# Design review: a minibinder against a bacterial cytidyltransferase-like protein

The target was a bacterial cytidyltransferase-like domain-containing protein, and the starting design was a 64-residue minibinder. Every structure and binding effect described here was computed, not measured.

Target sequence: MDPMNNLRRLGMVARWKPVHLGHAAVLEALLDQAEEVVIGIGSSNRYDLHNPFTLDETAEMIRRVLGDDGRYSLIPVPDLGHGPRWREMVAGLMGPLDLFVTANAYVRDLLQDVYPITHPVRLVPPERRIPLDGTAVRKAMARGDGWRPLVPPPVAALIDERGLAQRFRREFGLATLALDTPPPID

Starting binder sequence: MSDEDQKDIKYGDFYVSAVSLGDVIYVFYGLKNEDPSLEPIATTKTFEEAVKVAKEAIDKIKKQ

The predicted pose of the binder on its target:
Amino acid sequence: MDPMNNLRRLGMVARWKPVHLGHAAVLEALLDQAEEVVIGIGSSNRYDLHNPFTLDETAEMIRRVLGDDGRYSLIPVPDLGHGPRWREMVAGLMGPLDLFVTANAYVRDLLQDVYPITHPVRLVPPERRIPLDGTAVRKAMARGDGWRPLVPPPVAALIDERGLAQRFRREFGLATLALDTPPPID
Amino acid sequence: MSDEDQKDIKYGDFYVSAVSLGDVIYVFYGLKNEDPSLEPIATTKTFEEAVKVAKEAIDKIKKQ
Repeated sequence: MDPMNNLRRLGMVARWKPVHLGHAAVLEALLDQAEEVVIGIGSSNRYDLHNPFTLDETAEMIRRVLGDDGRYSLIPVPDLGHGPRWREMVAGLMGPLDLFVTANAYVRDLLQDVYPITHPVRLVPPERRIPLDGTAVRKAMARGDGWRPLVPPPVAALIDERGLAQRFRREFGLATLALDTPPPID
Repeated sequence: MSDEDQKDIKYGDFYVSAVSLGDVIYVFYGLKNEDPSLEPIATTKTFEEAVKVAKEAIDKIKKQ
């Protein structure tokens, strides 16, 4: 085992909706880098076209990827409609961090005065990076096929067990297909 | 760990992140409310070129 370049405490906030293979690679990299990882579930107070899975469903997806590892914790991070208040909330919820991880430039802008920040591209080696985003997964789910290979098998199992793909398609499918999105997957 | 080797700008509804890693600058863009992909849209040698390439790519998306 290589010596871990361990930090004591990392944090990251993302939406995780749904947890897909790209997310899983990042989540696993966080645990490889630190003794403790605080994972924020963003937009935890929304249920809509862009947030079609609940806090509880999203938390369970993350747990199915990471297992019963005592080194991580999940926290809800609601939208407040006010960046400075959101920054203060996140700082309070997560406490001191050696590093905050985000690929989201808006989140970096809000938190860069509070935490040292890194982009997850620096943590995931090239051979483990997955060219995928949540919009691509949700569009596949709206089409009714092709989504299962885009998520970890335990996440696919959860989605099947709770009928979440059928629910998604019924509630958000047409609206999702109408969205103008740039899919980077070829 | 410092992120001084990264430049972010807002361009319309998109954010651009130019991340220096080794001798290369990785170029990303994303929306405020999305989790961006880790697949860069380009690699460049300078932050100025990274910003230009990102804006051009975003402009093409808007015209589709």

The binder sat on the target through its strands and a loop. Its strand residues V19, Y26 and F28 gathered around target V121, while its L21 lay against target R122. Binder Q6 and D8 met target R108, and binder Y15 rested on target A105 and Y106. In the loop, binder E34 formed a salt bridge with target R138, D35 hydrogen-bonded to target H23 and the backbone of R15 and W16, and P36 touched target A103 and N104.

## Strand 2, the C-terminus and the contact loop

The first variant, L to D at position 21, was predicted to strengthen binding and became the incumbent. Both side chains lay against target R122. An acid plausibly suited this basic neighborhood better than leucine, although no salt bridge appeared. Elsewhere, binder E34 exchanged a hydrogen bond with target N104 for one to the backbone of T135.

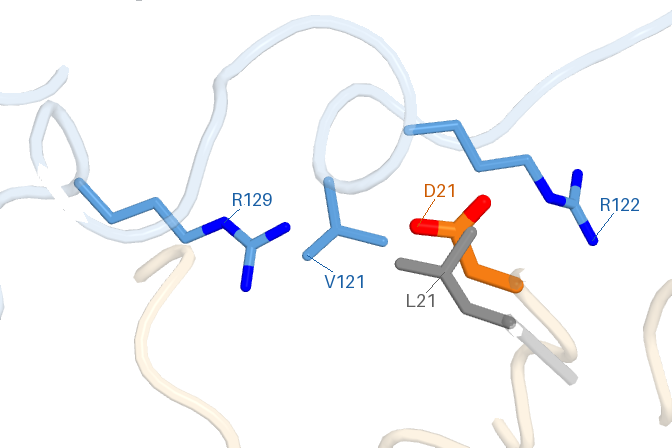
L to D at position 21, with the old side chain gray, the new one orange, and target V121, R122 and R129 blue. Dashes in these pictures mark polar contacts in a single prediction; the description keeps to bonds found in a majority of the models.

With Q to K at position 64, computed binding went down. Neither terminal residue held a steady contact with the target. Binder E34 lost its contacts with target G134 and the T135 backbone, but nothing at position 64 explained why.

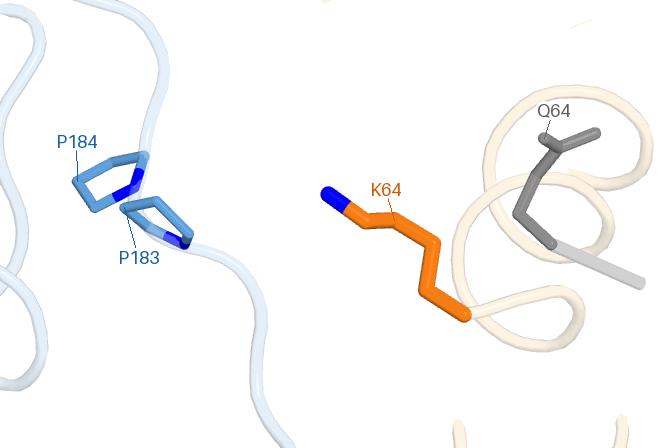
Q to K at position 64, with target P183 and P184.

D to A at position 35 was predicted to be severely damaging. The aspartate had nestled against target A14, R15 and H23, and the variant could not be placed reliably on the target. Alanine lacks the carboxylate that had accepted hydrogen bonds there, which suggested that those bonds anchored the loop.

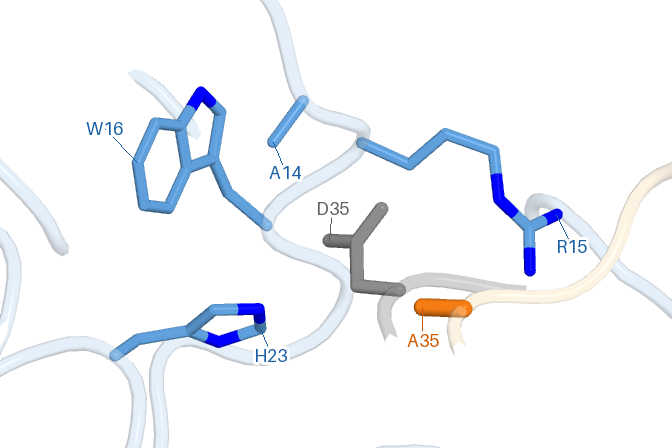
D to A at position 35, overlaid on the earlier pose, with target A14, R15, W16 and H23.

D to K at position 21 was predicted to weaken binding, so D21 stayed. Lysine still touched target R122, but the binder shifted and its E34 lost contact with target G134 and the T135 backbone. Repulsion between lysine and the nearby target arginines was a likely cause.

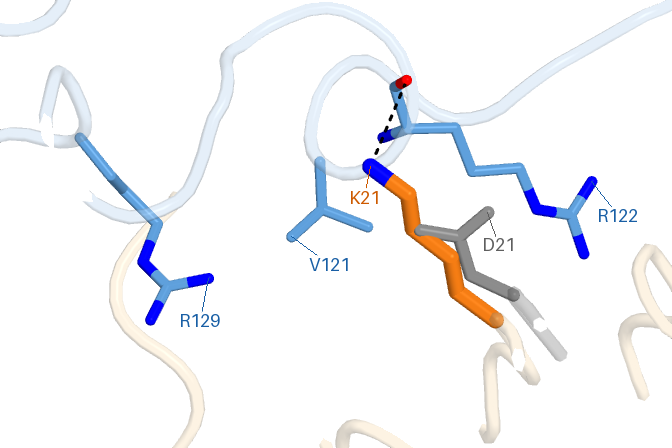
D to K at position 21, with target V121, R122 and R129.

## The strand face and an outlying loop

Computed binding fell with V to L at position 19. Valine had touched target H119, V121 and R122, whereas leucine missed V121. Binder Y26 also lost its contact with V121, and binder D5 its hydrogen bond to R122. The longer side chain apparently disturbed a close fit.

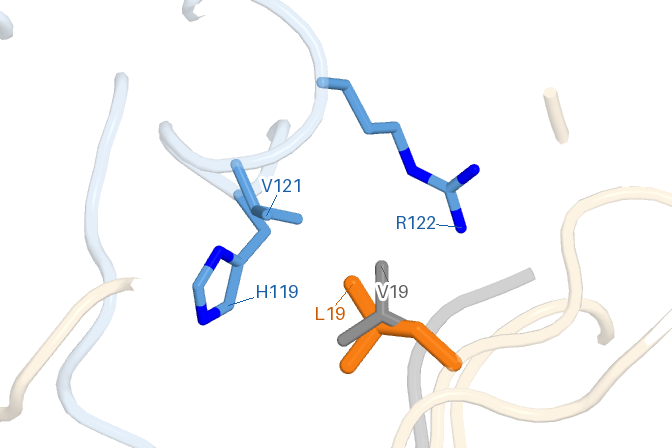
V to L at position 19, with target H119, V121 and R122.

F to Q at position 28 was predicted to weaken binding greatly. The ring on strand 3 had covered target H119 and V121, and no dependable pose emerged without it. A flexible, polar glutamine probably could not replace that flat, nonpolar surface.

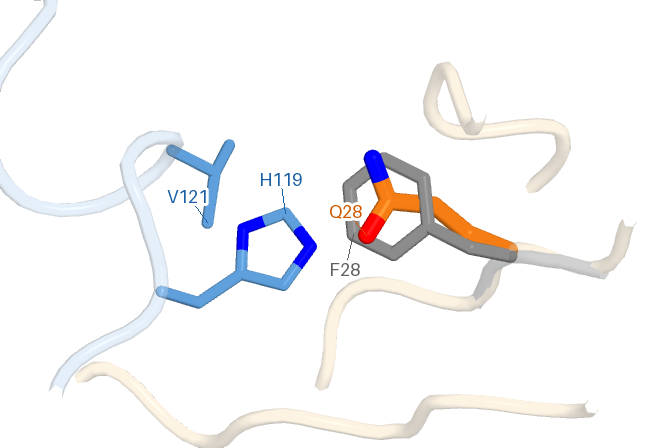
F to Q at position 28, overlaid on the earlier pose, with target H119 and V121.

V to H at position 19 sent computed binding sharply down. Valine had fitted against target H119, V121 and R122, but the histidine variant's placement was too uncertain to assign contacts. Taken with leucine, this suggested little room for bulk here, and less for polar bulk.

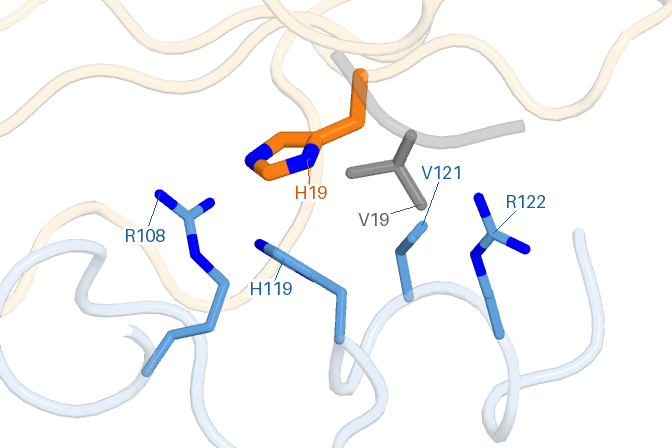
V to H at position 19, with target R108, H119, V121 and R122.

Y to S at position 26 was predicted to be highly damaging. Tyrosine had reached from strand 3 to target V121 and R129, while serine, presumably too short, kept no steady contact. Binder D21 left target R122 for a salt bridge with R129, which evidently did not compensate.

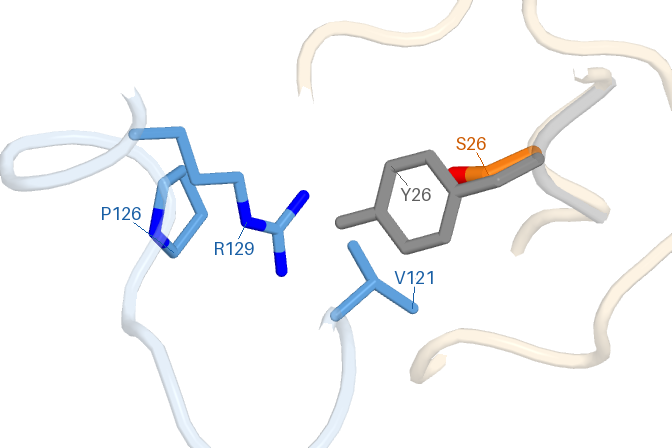
Y to S at position 26, with target V121, P126 and R129.

T to N at position 46 lowered computed binding. Neither loop residue had a lasting target contact, yet the pose shifted. Binder D21 gained a salt bridge to target R129, and binder E34 let go of target G134 and the T135 backbone. The contacts did not reveal how this distant replacement acted.

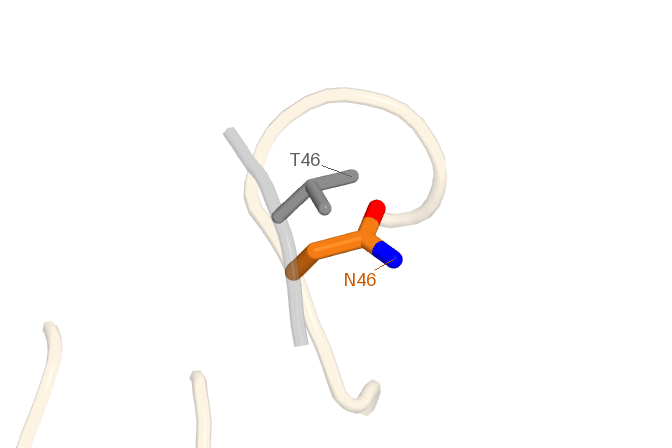
T to N at position 46, with no target residue near enough to draw.

With Y to N at position 26, computed binding dropped steeply. Asparagine only grazed target V121 and R129, where tyrosine had packed, and binder D21 came away from target R122. Both small polar replacements thus pointed to a need for the ring's reach and surface.

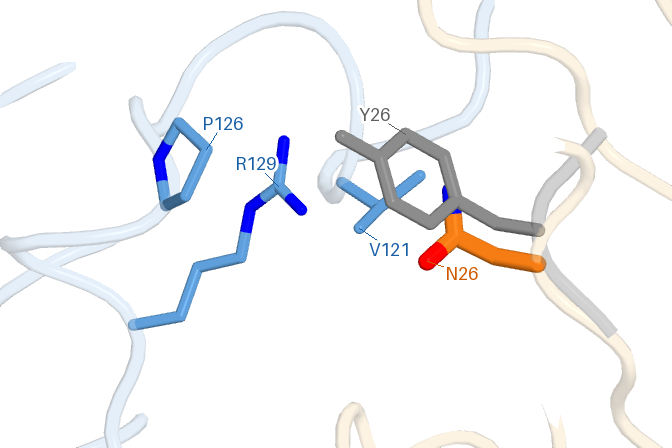
Y to N at position 26, with target V121, P126 and R129.

## The contact loop and the N-terminal segment

E to P at position 34 was predicted to weaken binding. Glutamate had formed salt bridges with target R15 and R138 and hydrogen bonds with G134 and T135. Proline made only a backbone hydrogen bond to target N104, and in the shifted pose binder N33 lost its bond to R15. Both the missing charge and the stiffer backbone may have contributed.

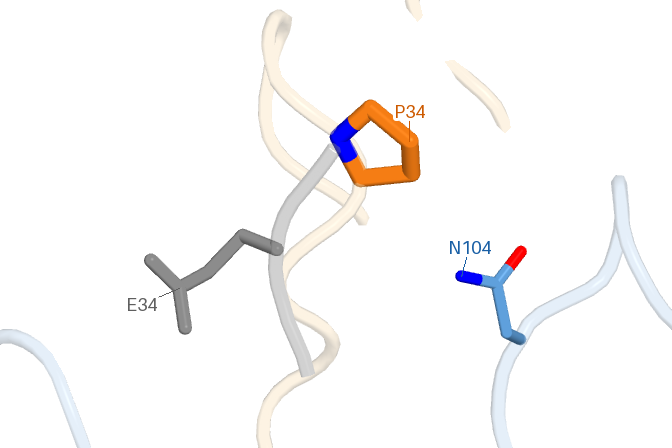
E to P at position 34, with the old binder overlaid on the new pose and target N104 shown.

P to A at position 36 was predicted to be damaging. Proline had rested on target A103, while alanine scarcely reached A103 or D133, and binder E34 again lost target G134 and the T135 backbone. The smaller side chain probably left too little surface for packing.

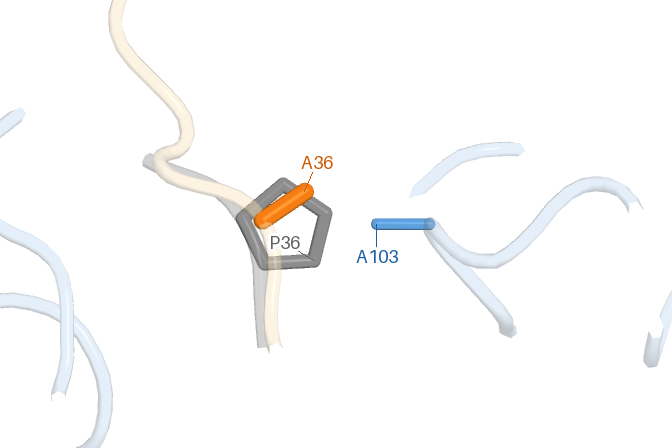
P to A at position 36, with target A103.

M to R at position 1 was predicted to be tolerated, with binding about unchanged, and the incumbent stayed. Methionine had no steady contact in the incumbent, and arginine merely brushed target I117, consistent with a terminus that contributed little.

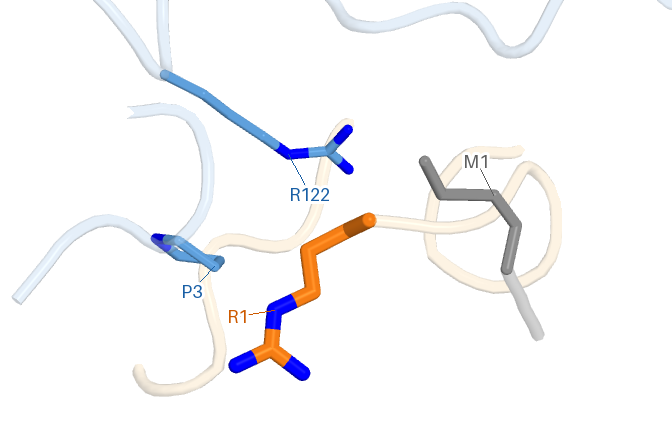
M to R at position 1, with the old binder overlaid on the new pose and target P3 and R122 shown.

P to W at position 36 was predicted to be advantageous, and the variant became the incumbent. Where proline had touched only target A103, tryptophan also reached M12, A14, H23 and V26. The indole appeared to fill a largely hydrophobic pocket, which fitted alanine's poorer showing. Binder D35 took over contacts with target G134 and the T135 backbone from binder E34.

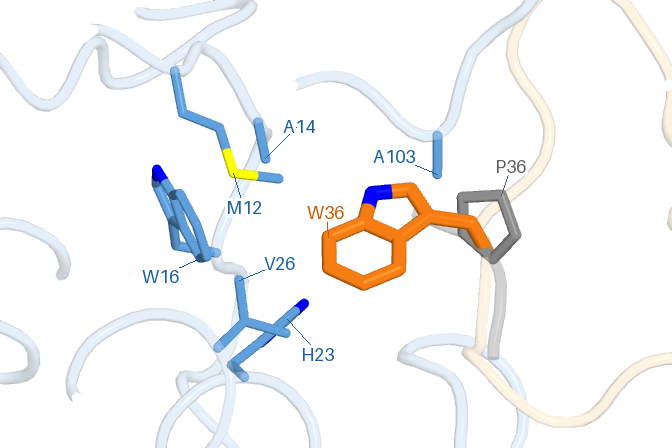
P to W at position 36, with target M12, A14, W16, H23, V26 and A103.

Q to W at position 6 was predicted to weaken binding greatly and was not kept. Glutamine on strand 1 had touched only target R108, while tryptophan added T102, I117, T118 and H119. However, binder K32 lost its backbone hydrogen bond to target N104, and binder S37 left target L132. The added bulk may have unsettled the loop, though the contacts did not fully explain so large a drop.

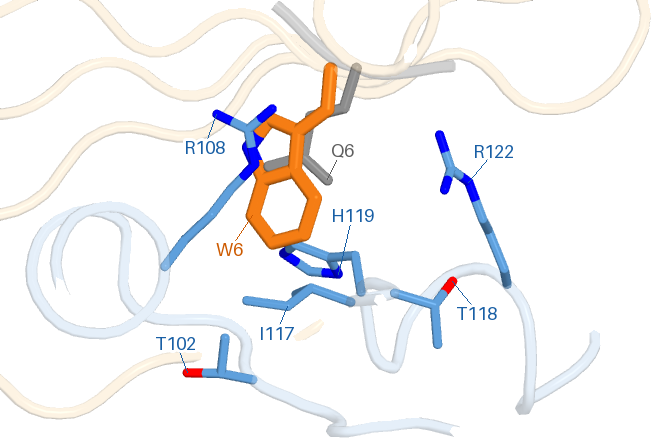
Q to W at position 6, with target T102, R108, I117, T118, H119 and R122.

## The whole interface

The best design carried two replacements, L to D at position 21 and P to W at position 36. Its predicted binding was far better than the starting design's, and its interface was modelled with confidence.

Final binder sequence: MSDEDQKDIKYGDFYVSAVSDGDVIYVFYGLKNEDWSLEPIATTKTFEEAVKVAKEAIDKIKKQ

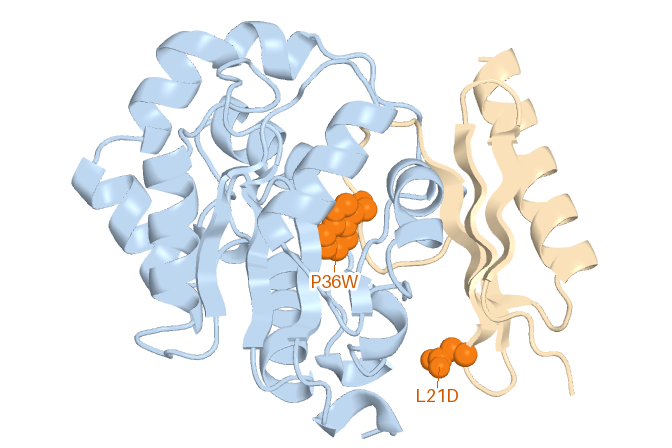
The final complex, with the target pale blue, the binder pale orange, and the changed side chains D21 and W36 as orange spheres.

In the binder's loop, the predictions favored a large aromatic at position 36, in the pocket lined by target M12, A14, H23, V26 and A103. They also favored aspartate at 35, which ended up bridging target R15 and R138. Glutamate at 34 outperformed proline, but that comparison preceded W36, and E34 held no steady contact in the final model.

On the binder's strands, the predictions favored a compact valine at 19 and aromatic rings at 26 and 28 around target V121, with an acid at 21 beside target R122. They disfavored extra bulk at 19, smaller polar residues at 26 or 28, lysine at 21, alanine at 35 or 36, and tryptophan at 6 despite its wider contact. Positions away from the interface were not automatically safe, since the replacements at 46 and 64 both lowered computed binding.